Q: An arginine on a helix of mL67 (mhr1), a large ribosomal subunit protein from Schizosaccharomyces pombe, lies under the CDR-H3 loop of an antibody Fv.

The target sequence is: MLEKNKYLYIFRHIQTNQVLLSQGNVLKKTALFQLPYPLQKPVAPNGMRPAKLRKDHWVPLLKVEFPNESMFQSVFMQLLNYRKYRSVQPLTSDLLKLPIPVRRRKIMRQEVPNTIADLADILNKEKFPENSVRLQLSDKSDSEYADWPPSVQIDSEEIKLSRGFREKTTVDEAR

The starting Fv is: VH: QVTLKESGPTLVKPTQTLTLTCTFSGFSLSKYGVGVAWIRQPPGKALEWLAHIDWDDDKRYYPALKNRLTITKDTSKNQVVLTMTNMDPVDTATYYCARIRYYDSSGYFDYWGQGTLVTVSS VL: EIVLTQSPDFQSVTPKEKVTITCRASQSIGSYIHWYQQKPDQYPKLLIKYASKSFSGVPSRFSGSGSGTDFTLTINSLEAEDAATYYCQQYDSLPLTFGQGTKVEIK

In silico complex, binder last:
Amino acid sequence: MLEKNKYLYIFRHIQTNQVLLSQGNVLKKTALFQLPYPLQKPVAPNGMRPAKLRKDHWVPLLKVEFPNESMFQSVFMQLLNYRKYRSVQPLTSDLLKLPIPVRRRKIMRQEVPNTIADLADILNKEKFPENSVRLQLSDKSDSEYADWPPSVQIDSEEIKLSRGFREKTTVDEAR
Amino acid sequence: QVTLKESGPTLVKPTQTLTLTCTFSGFSLSKYGVGVAWIRQPPGKALEWLAHIDWDDDKRYYPALKNRLTITKDTSKNQVVLTMTNMDPVDTATYYCARIRYYDSSGYFDYWGQGTLVTVSS
Amino acid sequence: EIVLTQSPDFQSVTPKEKVTITCRASQSIGSYIHWYQQKPDQYPKLLIKYASKSFSGVPSRFSGSGSGTDFTLTINSLEAEDAATYYCQQYDSLPLTFGQGTKVEIK
């Protein structure tokens, strides 16, 4: 009776505030495929996915424990779809007046609150049992980016950096 | 829990400078995705946006009033300050501070202070 | 500057009846319109964001629709506590602007 993964891990880039979704507490290079081009016209280096995963640039943002793997998979796929949908939406006239590097920086800095809002929207629609979804944040004040349904229990303890995001260094160094 | 509260004088004489402080809690302007705005409402009239300041220190002003307005923030104190020069009786209004929240490129005001009535008269 | 014109300015409506408020923008603003409720002597409260997305805690009887220049707020079964002034607000272009408001009273 082995349970498959029922944990969602979300990471934040320390400089750009871009967001990566993960099934594990260690990021894989394939997670970089989640990073979209800038909304309408990809720009060379700043608009492209990085070629290499810099694990020291990504820190825990939040962790979610679902009741089972099926619920995890449903929410994970919906979050990816929300991000894709957002990436193709037309921009406001105000944003379109900005130089592309400035515009892109403003958009990337929205990704943390946008992702948190998307997660809450999905959980509000999913009719999960009361207190069946446990949310833990690295910064508890980030919970104020959304209104959470009764199904969500927000953990009083913040994620400690010494847990949940470091890759095993001894195994990786030889490969 | 997000809260905002306006403070400052309630009575100002014509030509004087008004300084209003918005003190907020439950969020920070040092991170991302939000700003604080000032909006006024003359008695019995519609809402009028005056200015806002974002987490990245981007400042925006209502064009007709920009020469009279200055908005600043102190992220360590969770405060935003509006200064409005050369006050006139037509500026009598309830002044609100509100959090502007950005999602999908546009902004809306999701949390408001209770407002403070500022009366301009001699 | 984008002017938002609401219609009607005032409605007196029997409880349980449907209320429809329109907001017209002077130029296209996509779906970048938001709706607020202001009860007497209170600060405004957000109801609908992005034309049609309900804010958290807003009763399901409130809904919004529209895009481009014509937008609608609907209260499908008016309750006593819904007596208020309703405002639309745009942020497609600066300056940010509000409609003139629509006052809804219980008949």

How do they meet?

A: Every structure and binding effect here is computed, not measured. Numbering runs sequentially along each chain. That arginine, target R86, packs against heavy Y103 and D104. Heavy Y32 rests on target P113 and Y145, while light D92 hydrogen-bonds to target S93 and D94.

Q: Is the variant with light S31Y and F55I predicted to strengthen or weaken binding?

A: Neither; predicted binding stays about the same, so the parent sequence stands. Light Y31 reaches target Y85 and Q89, where serine has no lasting contact, and light position 55 stays unengaged. Meanwhile heavy W55 loses target R109, so gains and losses may cancel.

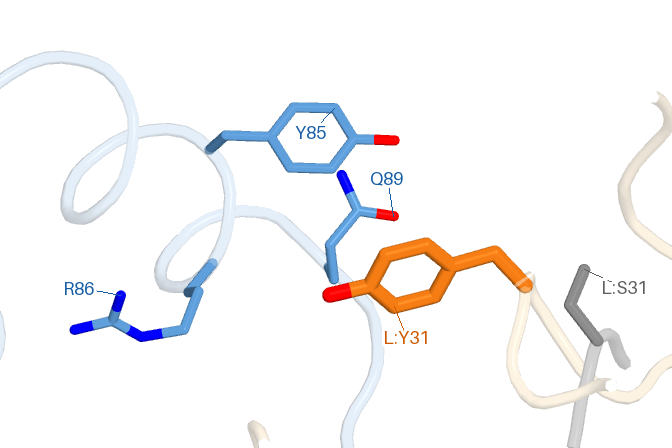
Light S31Y beside target Y85, R86 and Q89, with the old side chain gray, the new one orange and target residues blue. In every panel, a dashed line is a polar contact in that particular model; the text counts only contacts that most of the models share.

Q: So if I introduce heavy D56Y and Y111R, does binding go down?

A: No, it is predicted to hold steady, and neither edit is kept. Heavy position 56 trades a salt bridge with target K106 for a hydrogen bond to N17 and packing against R109. Heavy R111 pairs with target D147, which the tyrosine only grazes, but heavy R60 loses its bridge to target D94.

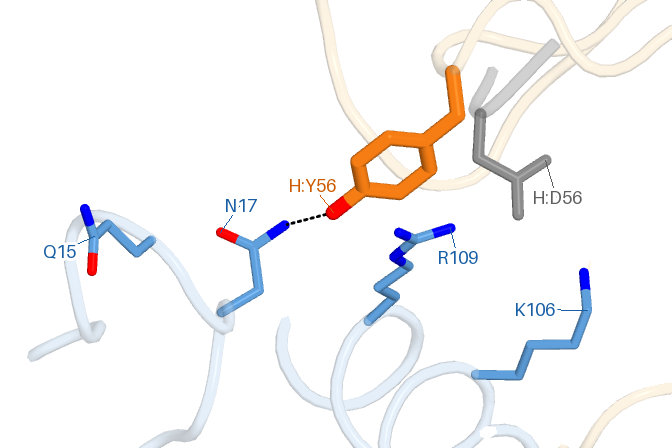
Heavy D56Y with target Q15, N17, K106 and R109.

Q: Does heavy Y108W with light S31Y and K53R leave affinity intact?

A: Predicted affinity actually increases, and this becomes the parent sequence. Two previously idle positions engage: light Y31 lies against target Y85 and Q89, and light R53 against target Y82. Heavy position 108 has no stable partner either way. Larger side chains plausibly cover this aromatic patch better, but the pose also shifts, and no single edit can take the credit.

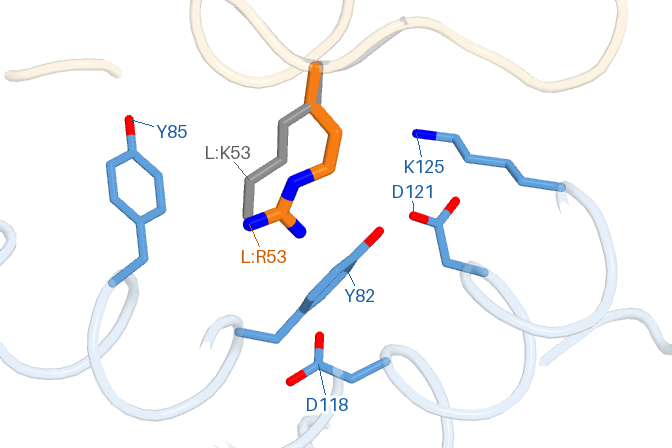
Light K53R, with the old binder overlaid on the new pose, near target Y82, Y85, D118, D121 and K125.

Q: Are heavy D54Y, S106E and W108Y together predicted to strengthen or weaken binding?

A: The prediction is that they probably weaken it, so they are dropped. None of these positions holds a target contact before or after. The pose moves, heavy Y103 loses its hydrogen bond to target R86 and its packing on A117, and light R53 nears the like charge of target R86. Those indirect effects may be the cost.

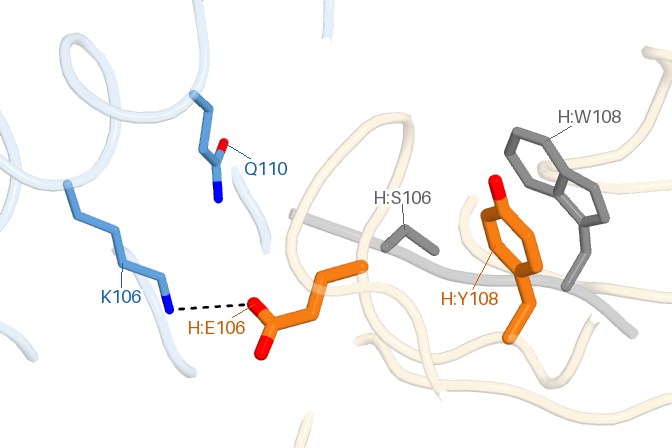
Heavy S106E and W108Y with target K106 and Q110.

Q: If I introduce heavy D54Y alone, does binding go down?

A: No, predicted binding goes up, and the edit joins the parent sequence. Neither residue at this CDR-H2 position touches the target consistently, but heavy Y102 and D104 gain hydrogen bonds to target Q110, so the benefit may come through CDR-H3. It also suggests that the previous setback involves heavy S106E, W108Y or the combination.

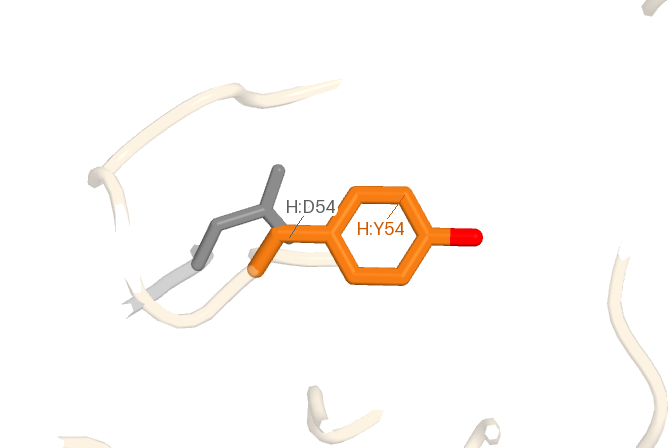
Heavy D54Y, with no target residue close enough to draw.

Q: Do heavy S28R and I100L leave affinity intact?

A: Yes, modelled affinity is about the same, and the parent sequence stays. Unlike serine, heavy R28 in CDR-H1 forms a salt bridge with target E144, while heavy position 100 remains out of contact. Heavy Y102 lets go of target Q110, perhaps offsetting the gain.

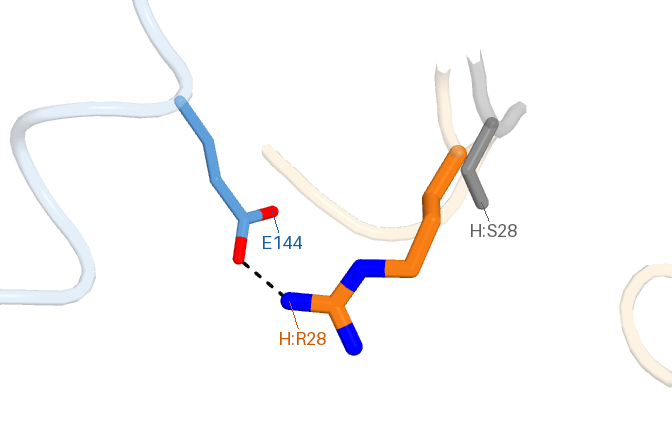
Heavy S28R with target E144.

Q: Is heavy K31R predicted to strengthen or weaken binding?

A: Neither; the prediction hardly moves, so lysine stays. Both side chains pack against target E144, and arginine adds a hydrogen bond to that residue's backbone and a salt bridge with target D147. That suits an acidic patch, and the contacts don't explain why it brings no gain.

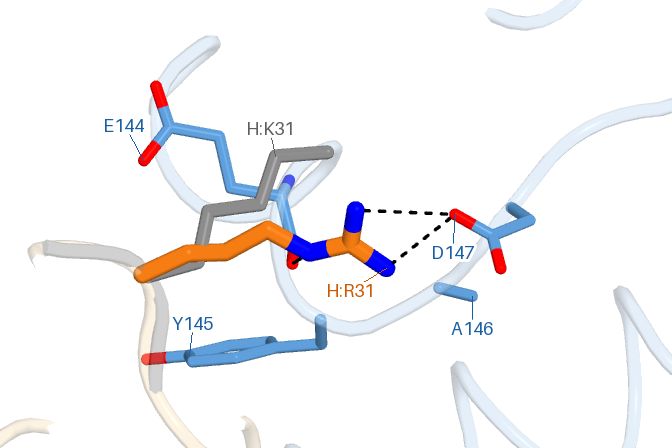
Heavy K31R with target E144, Y145, A146 and D147.

Q: So if I introduce heavy I100L and light S93D, does binding go down?

A: No, it is expected to hold steady, and neither is carried forward. Heavy L100 again has no partner. In CDR-L3, the serine only brushes target S93 and D94, whereas the aspartate packs against target S93 and bridges to K97. It also sits near the negative charge of target D94, so repulsion may cancel the attraction.

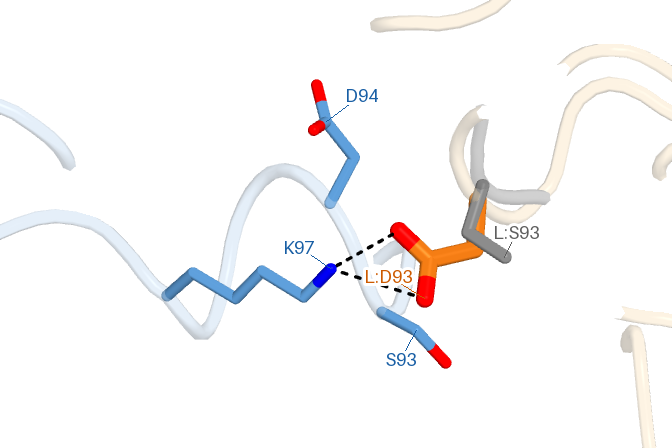
Light S93D with target S93, D94 and K97.

Q: Do heavy S28R and S30T leave affinity intact?

A: Yes, predicted affinity is intact, and the parent sequence is unchanged. Neither CDR-H1 position makes a lasting contact before or after. The bridge from heavy R28 to target E144 is absent here, which suggests it forms unreliably.

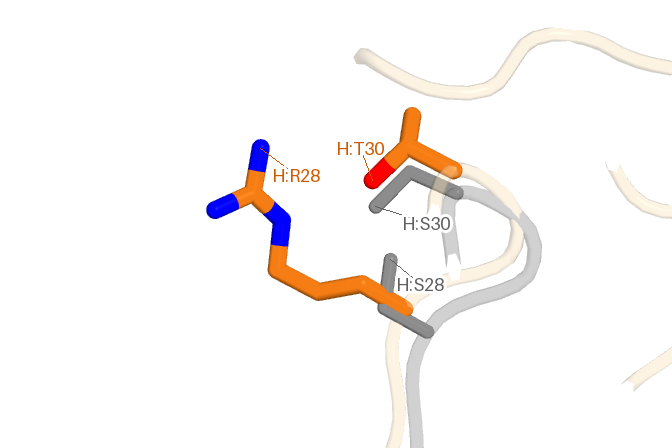
Heavy S28R and S30T, with no target residue near enough to show.

Q: Is heavy S28R with W108Y predicted to strengthen or weaken binding?

A: It is predicted to strengthen it slightly, and both edits enter the parent sequence. Heavy R28 just grazes target E144, where serine has no contact, and heavy position 108, a tyrosine again, remains unengaged. New hydrogen bonds link heavy R101 to the backbone of target Y145 and light S52 to target Y85. These may explain the small gain, though neither edit is isolated.

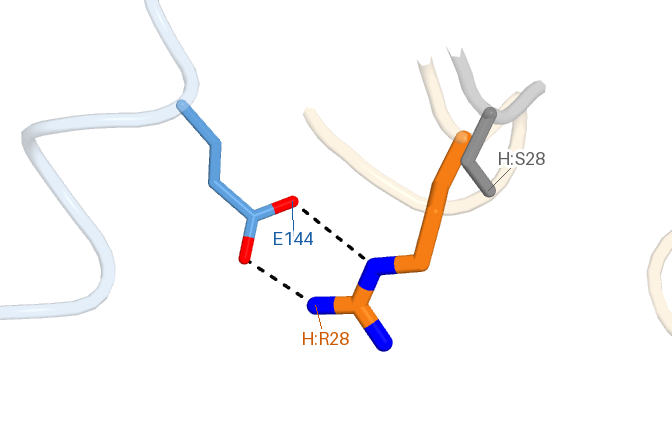
Heavy S28R shown with target E144.

Q: If I introduce heavy R28S and I100L with light F55I, does binding go down?

A: No, computed binding holds steady, and the parent sequence stays. Heavy S28 gives up the faint touch on target E144, heavy L100 contacts nothing, and light I55 newly skims target K125. Heavy K31 gains a salt bridge with target E144, possibly covering for the arginine.

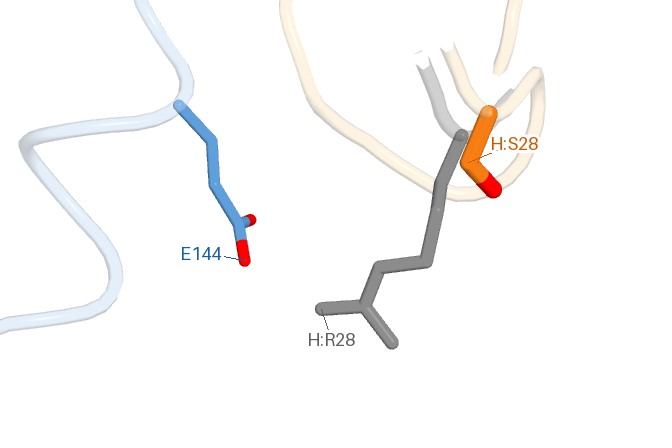
Heavy R28S with target E144.

Q: Do heavy R28S and I100L with light Y91W leave affinity intact?

A: Yes, it is predicted to stay level, and none is kept. The heavy edits again remove only a marginal direct contact. Light Y91 lightly touches target T92 and D94, and tryptophan grazes only T92, so the larger ring seems to find no extra surface.

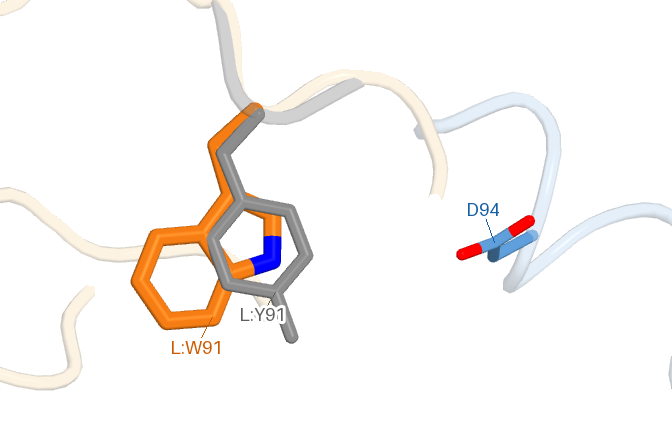
Light Y91W with target D94.

Q: Is heavy I100L alone predicted to strengthen or weaken binding?

A: Neither; predicted binding is about the same, so isoleucine stays. Neither isomer engages the target from this CDR-H3 position. Heavy R60 no longer sits near the like charge of target K106, with no evident benefit.

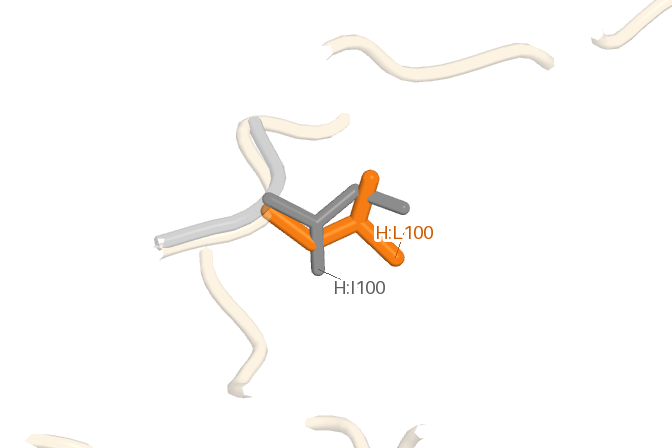
Heavy I100L, with no target residue within drawing range.

Q: So if I introduce heavy S30T with I100L, does binding go down?

A: No, it holds steady in the prediction, and the edits are left out. Both are conservative swaps at positions with no stable target contact, old or new. Elsewhere, heavy R60 parts from target K106 and heavy R101 loses its hydrogen bond to target Y145.

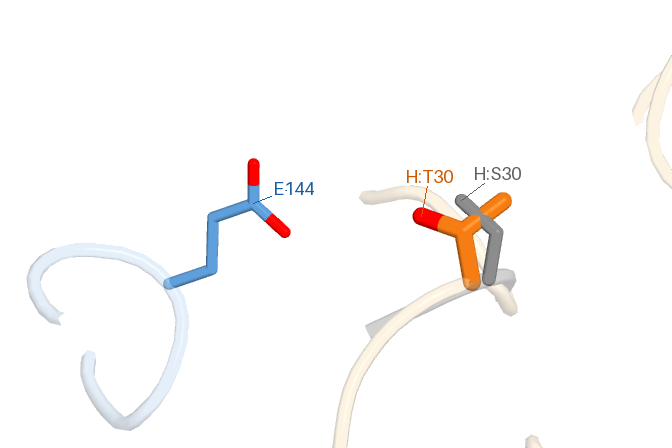
Heavy S30T with target E144.

Q: Which design comes out best overall?

A: The one carrying heavy S28R and D54Y with light S31Y and K53R. It is predicted to bind far better than the start, and its interface is modelled with confidence.

Its sequence is: VH: QVTLKESGPTLVKPTQTLTLTCTFSGFRLSKYGVGVAWIRQPPGKALEWLAHIYWDDDKRYYPALKNRLTITKDTSKNQVVLTMTNMDPVDTATYYCARIRYYDSSGYFDYWGQGTLVTVSS VL: EIVLTQSPDFQSVTPKEKVTITCRASQSIGYYIHWYQQKPDQYPKLLIKYASRSFSGVPSRFSGSGSGTDFTLTINSLEAEDAATYYCQQYDSLPLTFGQGTKVEIK

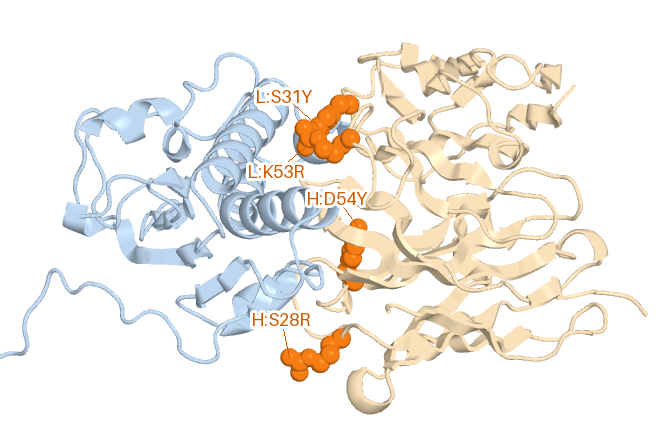
The whole final complex, with the target pale blue, the binder pale orange and side chains that differ from the start as orange spheres.

Q: What does this target want from a binder?

A: The predictions favor an aromatic and polar CDR-H3 at the center. Heavy Y103 packs against and hydrogen-bonds to target R86 and D118, heavy Y102, D104 and S105 gather around target Q110, and heavy R99 and R101 supply positive charge for target D147. On the flanks, heavy Y32 covers target P113 and Y145, while light Y32 and D92 hold target P90 through D94.

They also favor large side chains at light 31 and 53, over target Y82, Y85 and Q89, although that gain comes from a combined variant. Tyrosine at heavy 54 is the only edit predicted to help on its own, apparently indirectly.

Extra salt bridges at the rim and conservative swaps at heavy 30 or 100 bring little predicted benefit. The combination to avoid is probably heavy S106E with W108Y, along with anything else that loosens the modelled hold of heavy Y103 on target R86.